# Design review: a minibinder for a legume Bet v I/major latex protein

The starting design is a 68-residue minibinder that finds no reliable position on its target, a Bet v I/Major latex protein domain-containing protein from Fabaceae. All structures and binding changes described here are computed, and none is measured in the lab.

Target sequence: MSLTGKITTEFGILSPATKFFHIIAKQIHHVQNITDHVHHGKVHEGDWHTVGSVRDWTYLVDGKVTRAKEKFEVIDEEKKTLVMKIFDGDVSNQYKLFKVTLQLNDTKDNDGAIIKWTIDYEKLNREIAPPYGHLRYLYKITEDIDAHLLKA

Starting binder sequence: MSKEFWLTEEIRVRRDDPLKEAKEYYEEFVKKIREAGFEVLEGKIIIEEDDDDDDDDYAPVTIKILVR

Predicted structure:
Amino acid sequence: MSLTGKITTEFGILSPATKFFHIIAKQIHHVQNITDHVHHGKVHEGDWHTVGSVRDWTYLVDGKVTRAKEKFEVIDEEKKTLVMKIFDGDVSNQYKLFKVTLQLNDTKDNDGAIIKWTIDYEKLNREIAPPYGHLRYLYKITEDIDAHLLKA
Amino acid sequence: MSKEFWLTEEIRVRRDDPLKEAKEYYEEFVKKIREAGFEVLEGKIIIEEDDDDDDDDYAPVTIKILVR
């Protein structure tokens, strides 16, 4: 059995793709004020929103406070695609590789968007589960961000 | 926001009996997903053959489940 895998969740949101993408790509420092599942974020290296910059996060996964660093590897505004490497902290205790990809697409009738979160991972050993908790975390913060955007 | 959504996992199983291994993994996958707090509504196992596969001993399998 391979230690590598890819898990993906794809679902509809009510906000336009451009507005949702803007929150993550240009305003990620505000997400800790939008959802109670992000407890704290700070810049570790660089700044908040450039390729190669690194943030330090404290967040909630499966009811447990989790710490990790996150690096923007790809920001593609035209394709509304963001690739983030997750490393260090609690994540590195279970995974050798942990990469999160966000992809947003407009719906055909221009009514909201389709969001796709993908986690590419490599486990340290066979006893470690795929990161299902992180996928649920991404769904939850998406729900909170979408709700936030709809109140504006 | 959608209350139901798809979770997809791509794995590699042994080529000698890929459907059997895929079904066994599927059952464990559903169990783990429920333990993670999802309600499982339906599921699919997709075994695709690819001429350009790098791994002769393993076949790619996609598992999709609809959750809430």

Every mutation is made in the binder. Each variant is built on and compared with the running best, which is initially the starting design.

## L7P

L7P places proline in the binder's first strand, where the leucine has no reliably assigned partner. The L7P mutant should bind the target less avidly than the running best. Its placement remains uncertain. Proline lacks a backbone NH and often distorts strands, which may account for the loss.

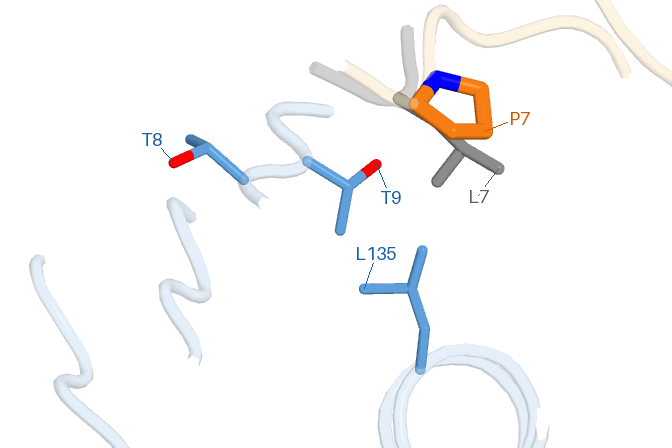
L7P is shown with the old side chain in gray, the new one in orange, and target T8, T9 and L135 in blue. The close-ups each come from a single predicted structure, whose polar contacts are dashed; only those that persist from model to model count as bonds in the text.

## K3G and K32V

K3G removes a loop lysine and K32V replaces a lysine in the first helix, neither with a defined target contact. Relative to the running best, the pair is predicted to bind worse. No settled pose emerges, so contacts cannot explain the result.

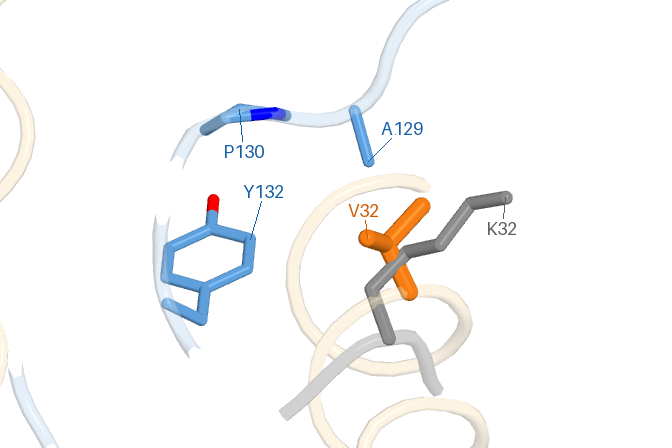
K32V is shown with target A129, P130 and Y132.

## G37Y and F38Y

G37Y and F38Y put tyrosines at adjacent loop positions whose partners are undetermined. When they are introduced into the running best, predicted binding declines. The binder is still not reliably placed. Losing a flexible glycine could strain the loop, but that effect is not isolated.

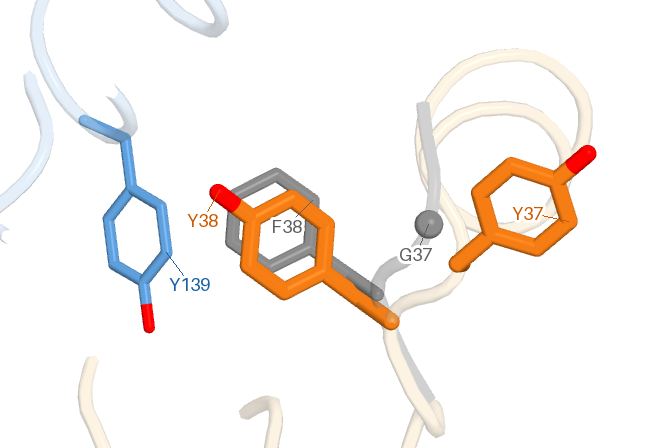
G37Y and F38Y appear with target Y139, with the old binder overlaid on the new pose.

## K3I

K3I trades the charged loop lysine, which has no established partner, for a branched hydrocarbon. Swap in K3I and the design ends up a weaker binder in the prediction. Its position stays unresolved, leaving the cause unclear.

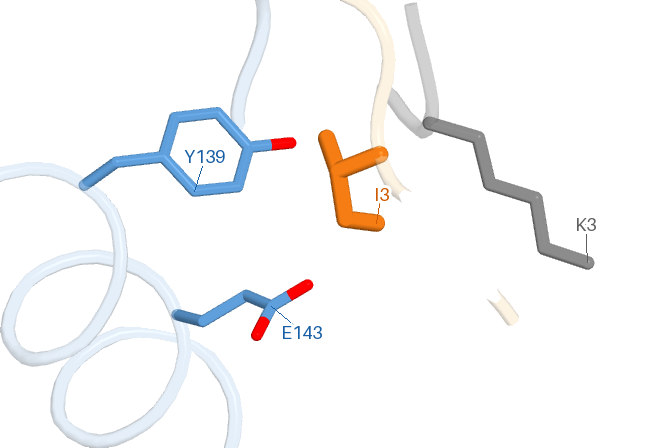
K3I is shown with target Y139 and E143.

## T8I and E10W

T8I and E10W replace polar first-strand residues of unknown contact with hydrophobic ones. With both, the modelled binder appears to bind the target less tightly. The added nonpolar surface produces no dependable interface, and neither mutation can be singled out.

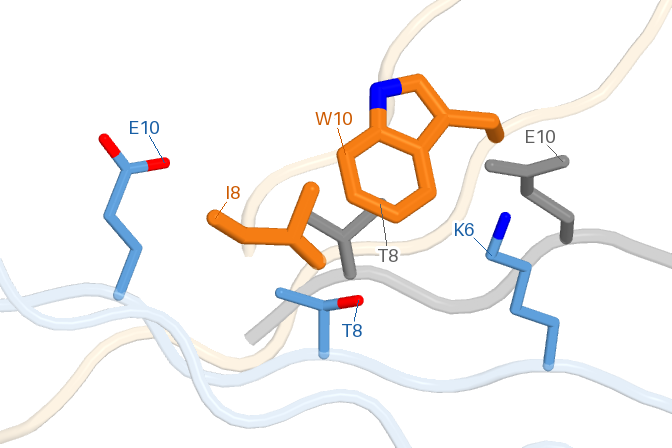
T8I and E10W are shown with target K6, T8 and E10.

## T8I and F38W

T8I in the strand is paired with F38W, a larger aromatic in the loop; neither original residue has a defined partner. This mutant is expected to bind about as well as the running best. It also lacks a settled pose and is not carried forward. The mutations could be individually neutral or could offset each other.

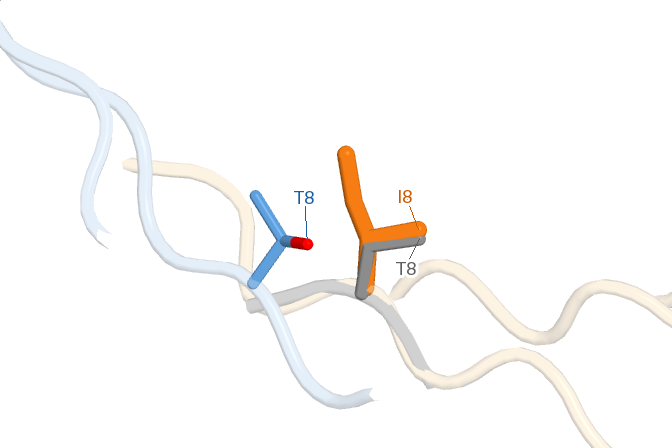
Binder T8I is shown with target T8.

## M1Y and W6R

M1Y puts a ring at the binder's N-terminus, and W6R exchanges a first-strand ring for a positive charge. The original contacts are unknown. Relative to the running best, the pair is predicted to bind about the same. Placement remains uncertain, and neither mutation is kept.

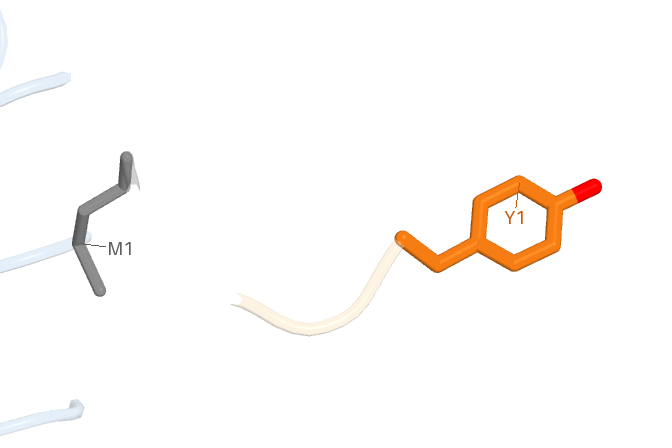
M1Y is shown with the old binder overlaid on the new pose and no target residue near enough to draw.

## M1N

M1N replaces the terminal methionine, still without an assigned partner, with a short polar amide. When M1N is introduced, computed binding declines. There is no trustworthy interface from which to infer why, and the starting design remains the running best.

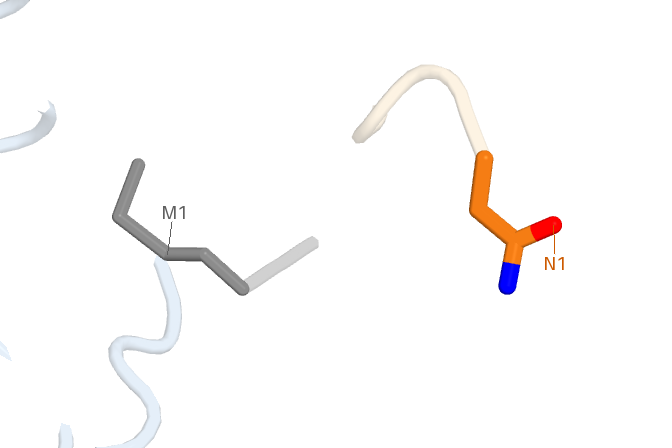
M1N is shown with the old binder superimposed on the new pose and no target residue in drawing range.

## E9A and I11F

E9A removes a negative charge from the first strand, and I11F adds an aromatic ring nearby. Neither original residue has a defined contact. Swap in both and the design ends up a far stronger predicted binder, becoming the running best.

The binder now has a defined pose, yet A9 only grazes target K6 and I7, and binder F11 only brushes target T4. These light contacts do not explain so large a gain. The mutations may help the strand settle alongside the target's own strand, but their contributions cannot be separated. Both are carried forward.

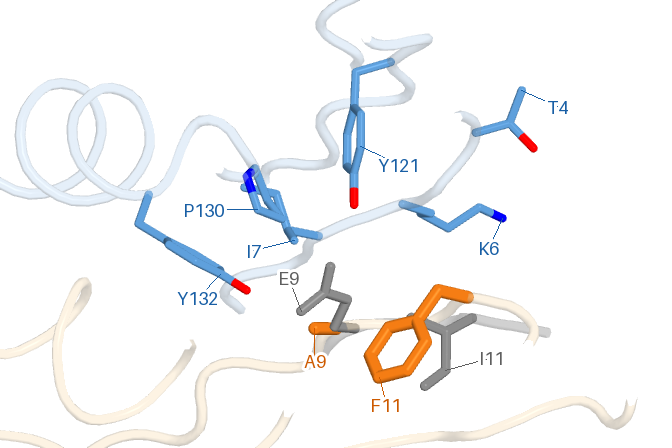
E9A and I11F are shown with target T4, K6, I7, Y121, P130 and Y132.

## S2L and K32F

S2L replaces a loop serine that hydrogen-bonds to the backbone of target G12 through both its backbone and its hydroxyl. K32F replaces a helix lysine resting against target Y132. With both, the modelled binder appears to bind far less tightly.

Binder L2 touches G12 without those hydrogen bonds, while F32 contacts target Y132 and R136. Binder A9 gains packing against target I7, as does binder F11 against target P130. However, binder M1 loses target T142 and D146, and R12 loses its backbone pairing with target S2. The added packing plausibly fails to repay the disrupted anchoring, though neither mutation is tested alone.

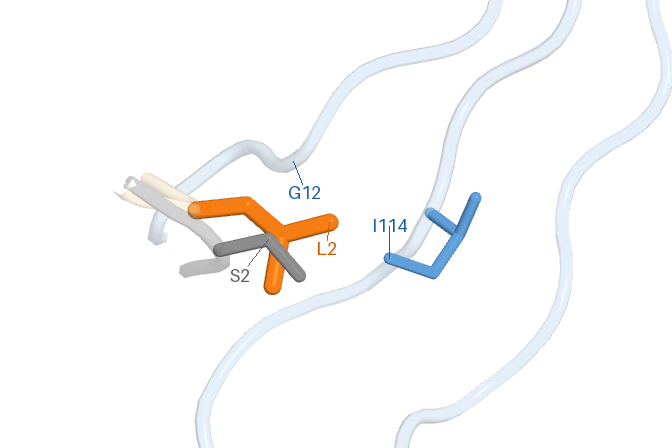
S2L appears with target G12 and I114, with the old binder overlaid on the new pose.

## M1H and S2W

M1H and S2W alter the N-terminal loop together. Binder M1 lies between target strand residues F11 and I13 and helix residues Y139, T142, E143 and D146, while binder S2 bonds to target G12. This mutant is expected to bind far less avidly than the running best.

Neither new residue keeps a stable hold on the target. Histidine may fit poorly where flexible, nonpolar methionine sits, and bulky tryptophan lacks serine's hydroxyl. Either or both could dislodge the terminus.

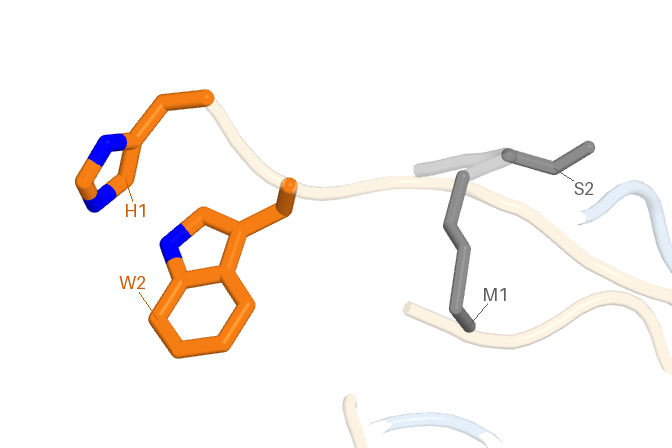
M1H and S2W are shown with the old binder superimposed on the new pose and no target residue close enough to draw.

## T8H and F38Y

T8H changes a strand residue whose backbone pairs with target T8. F38Y adds a hydroxyl to the loop ring lying against target R136. Relative to the running best, the pair is predicted to bind far worse.

The binder no longer has a reliable pose. Threonine favors strands, so replacing it may weaken the pairing, but the tyrosine could also contribute.

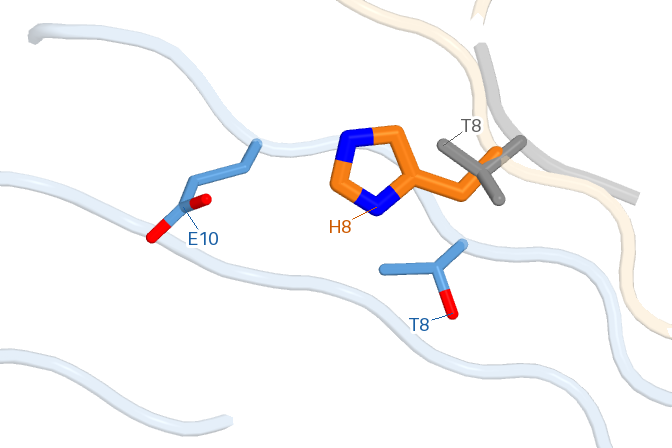
Binder T8H is shown with target T8 and E10.

## R12N

R12N shortens a first-strand residue that pairs backbone to backbone with target S2. When R12N is introduced into the running best, predicted binding declines. N12 makes only glancing contact with that serine. Although the lost bond belongs to the backbone, asparagine's lower preference for strands may loosen this end of the pairing.

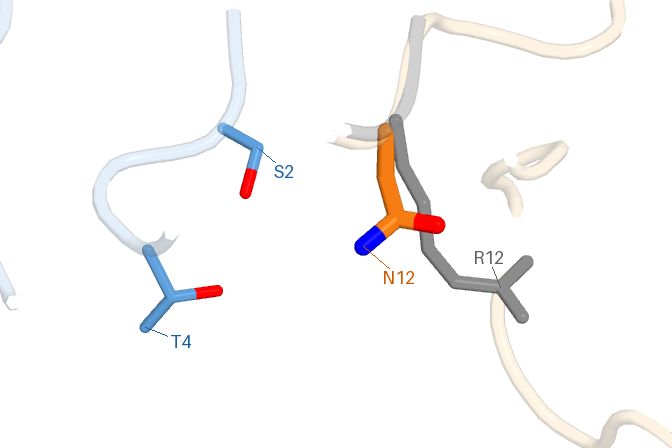
R12N is shown with target S2 and T4.

## F5V

F5V removes a first-strand ring that rests against target F11 and Y139. Swap in F5V and the design ends up a far weaker binder in the prediction.

V5 still touches both aromatics. Binder K3 gains contact with target F11 and a hydrogen bond to the G12 backbone, and the backbone of binder W6 bonds to target T9. Meanwhile, binder M1 loses target F11, I13 and T142. The smaller side chain probably lets this segment shift, unseating the methionine.

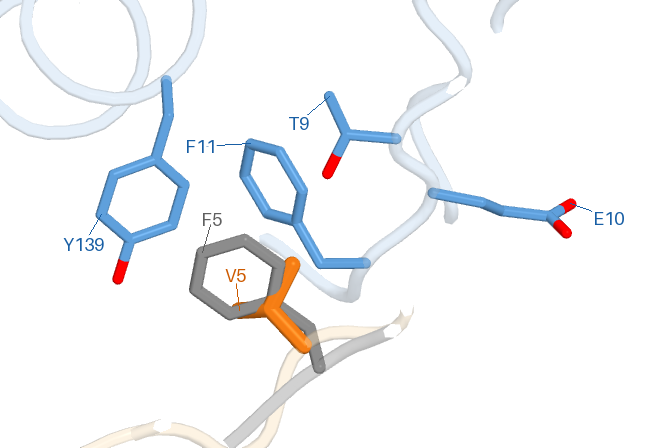
F5V is shown with target T9, E10, F11 and Y139.

## F38K

F38K puts a positive charge in place of the loop ring that contacts target R136. With F38K, the modelled binder appears to bind less tightly.

K38 finds no lasting partner, and binder K32 loses target Y132, although binder W6 gains a backbone pairing with target E10. An aromatic face can interact favorably with arginine, whereas lysine is likely to be repelled.

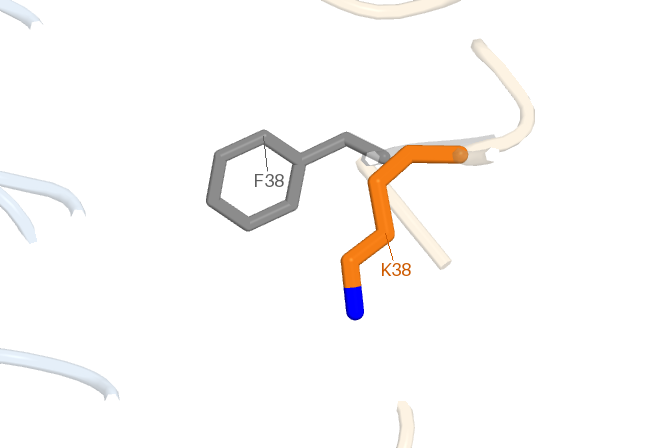
F38K is shown with the old binder overlaid on the new pose and no target residue near enough to draw.

## S2N

S2N exchanges the serine bonded to target G12 for a larger polar residue. The S2N mutant is expected to bind less avidly than the running best.

Binder N2 keeps the backbone pairing with G12, and its backbone also bonds to target Y139, but the side-chain bond to G12 disappears. This suggests that serine's short hydroxyl offers a fit that polarity alone cannot supply.

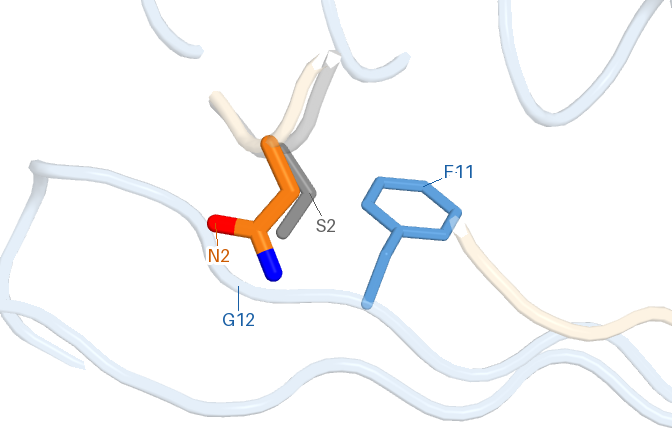
S2N is shown with target F11 and G12.

## F5M

F5M replaces the ring against target F11 and Y139 with a flexible hydrophobic chain. Relative to the running best, F5M is predicted to bind far worse.

M5 retains both partners, and binder W6 gains a backbone pairing with target E10, but binder M1 again loses target F11, I13 and T142. Since valine does the same, phenylalanine's broad, rigid shape probably helps position the terminus.

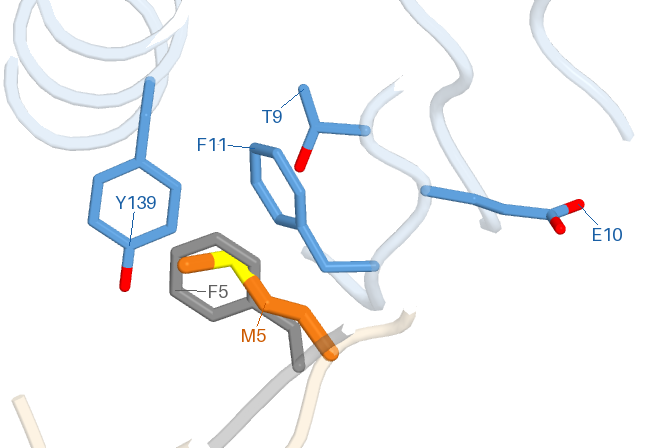
F5M is shown with target T9, E10, F11 and Y139.

## F29M

F29M makes the same exchange in the first helix, where the ring lies against target Y132. When F29M is introduced, predicted binding improves greatly, and this variant becomes the running best.

M29 still contacts Y132, so a change of partner does not explain the gain. Flexible methionine may conform to the tyrosine better, letting the helix sit more comfortably.

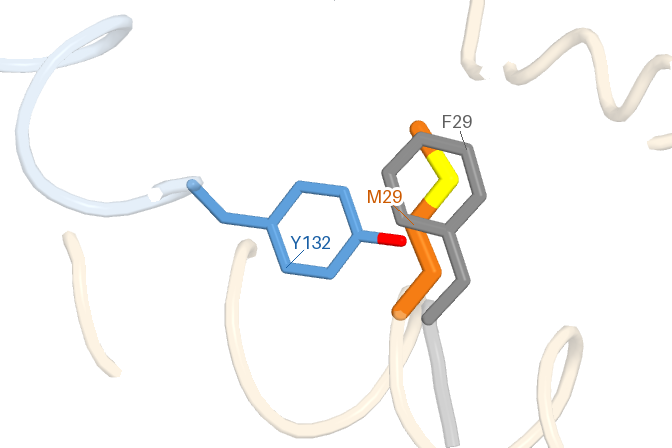
F29M is shown with target Y132.

## The design with E9A, I11F and F29M

The overall best carries E9A, I11F and F29M. It has a confidently modelled interface and is predicted to bind far better than the starting design.

Final binder sequence: MSKEFWLTAEFRVRRDDPLKEAKEYYEEMVKKIREAGFEVLEGKIIIEEDDDDDDDDYAPVTIKILVR

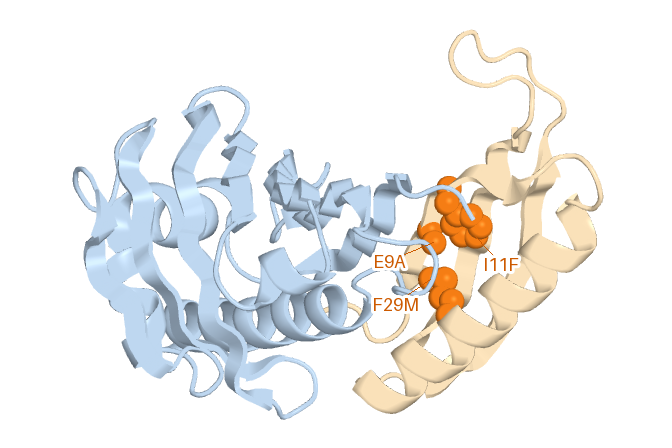
The whole final complex shows the target in pale blue and the binder in pale orange, with the side chains changed by E9A, I11F and F29M as orange spheres.

## What this target wants from a binder

The predictions favor a binder that runs alongside the target's N-terminal strand. The backbones of binder S2, T8, E10 and R12 pair with target G12, T8, K6 and S2, respectively. Strand-compatible residues appear to suit this stretch. Binder A9 and F11 are supported only as a pair, with F11 resting against target M1 in the final complex. Nearby, binder Y25 hydrogen-bonds to the backbone of target M1, and binder Y58 to target R126, though neither tyrosine is tested by mutation.

A second patch centers on target Y132, met by binder M29, K32 and I33, and target R136, met by binder A36 and F38. Here the predictions favor methionine over phenylalanine at position 29, and phenylalanine over lysine at 38.

At the binder's N-terminus, they favor flexible, nonpolar M1 between the target's strand and helix, the small hydroxyl of S2 beside target G12, and aromatic F5 against target F11 and Y139. They argue against enlarging position 2, removing the ring at 5, placing asparagine at 12, or accepting new contacts that come at the cost of unseating binder M1.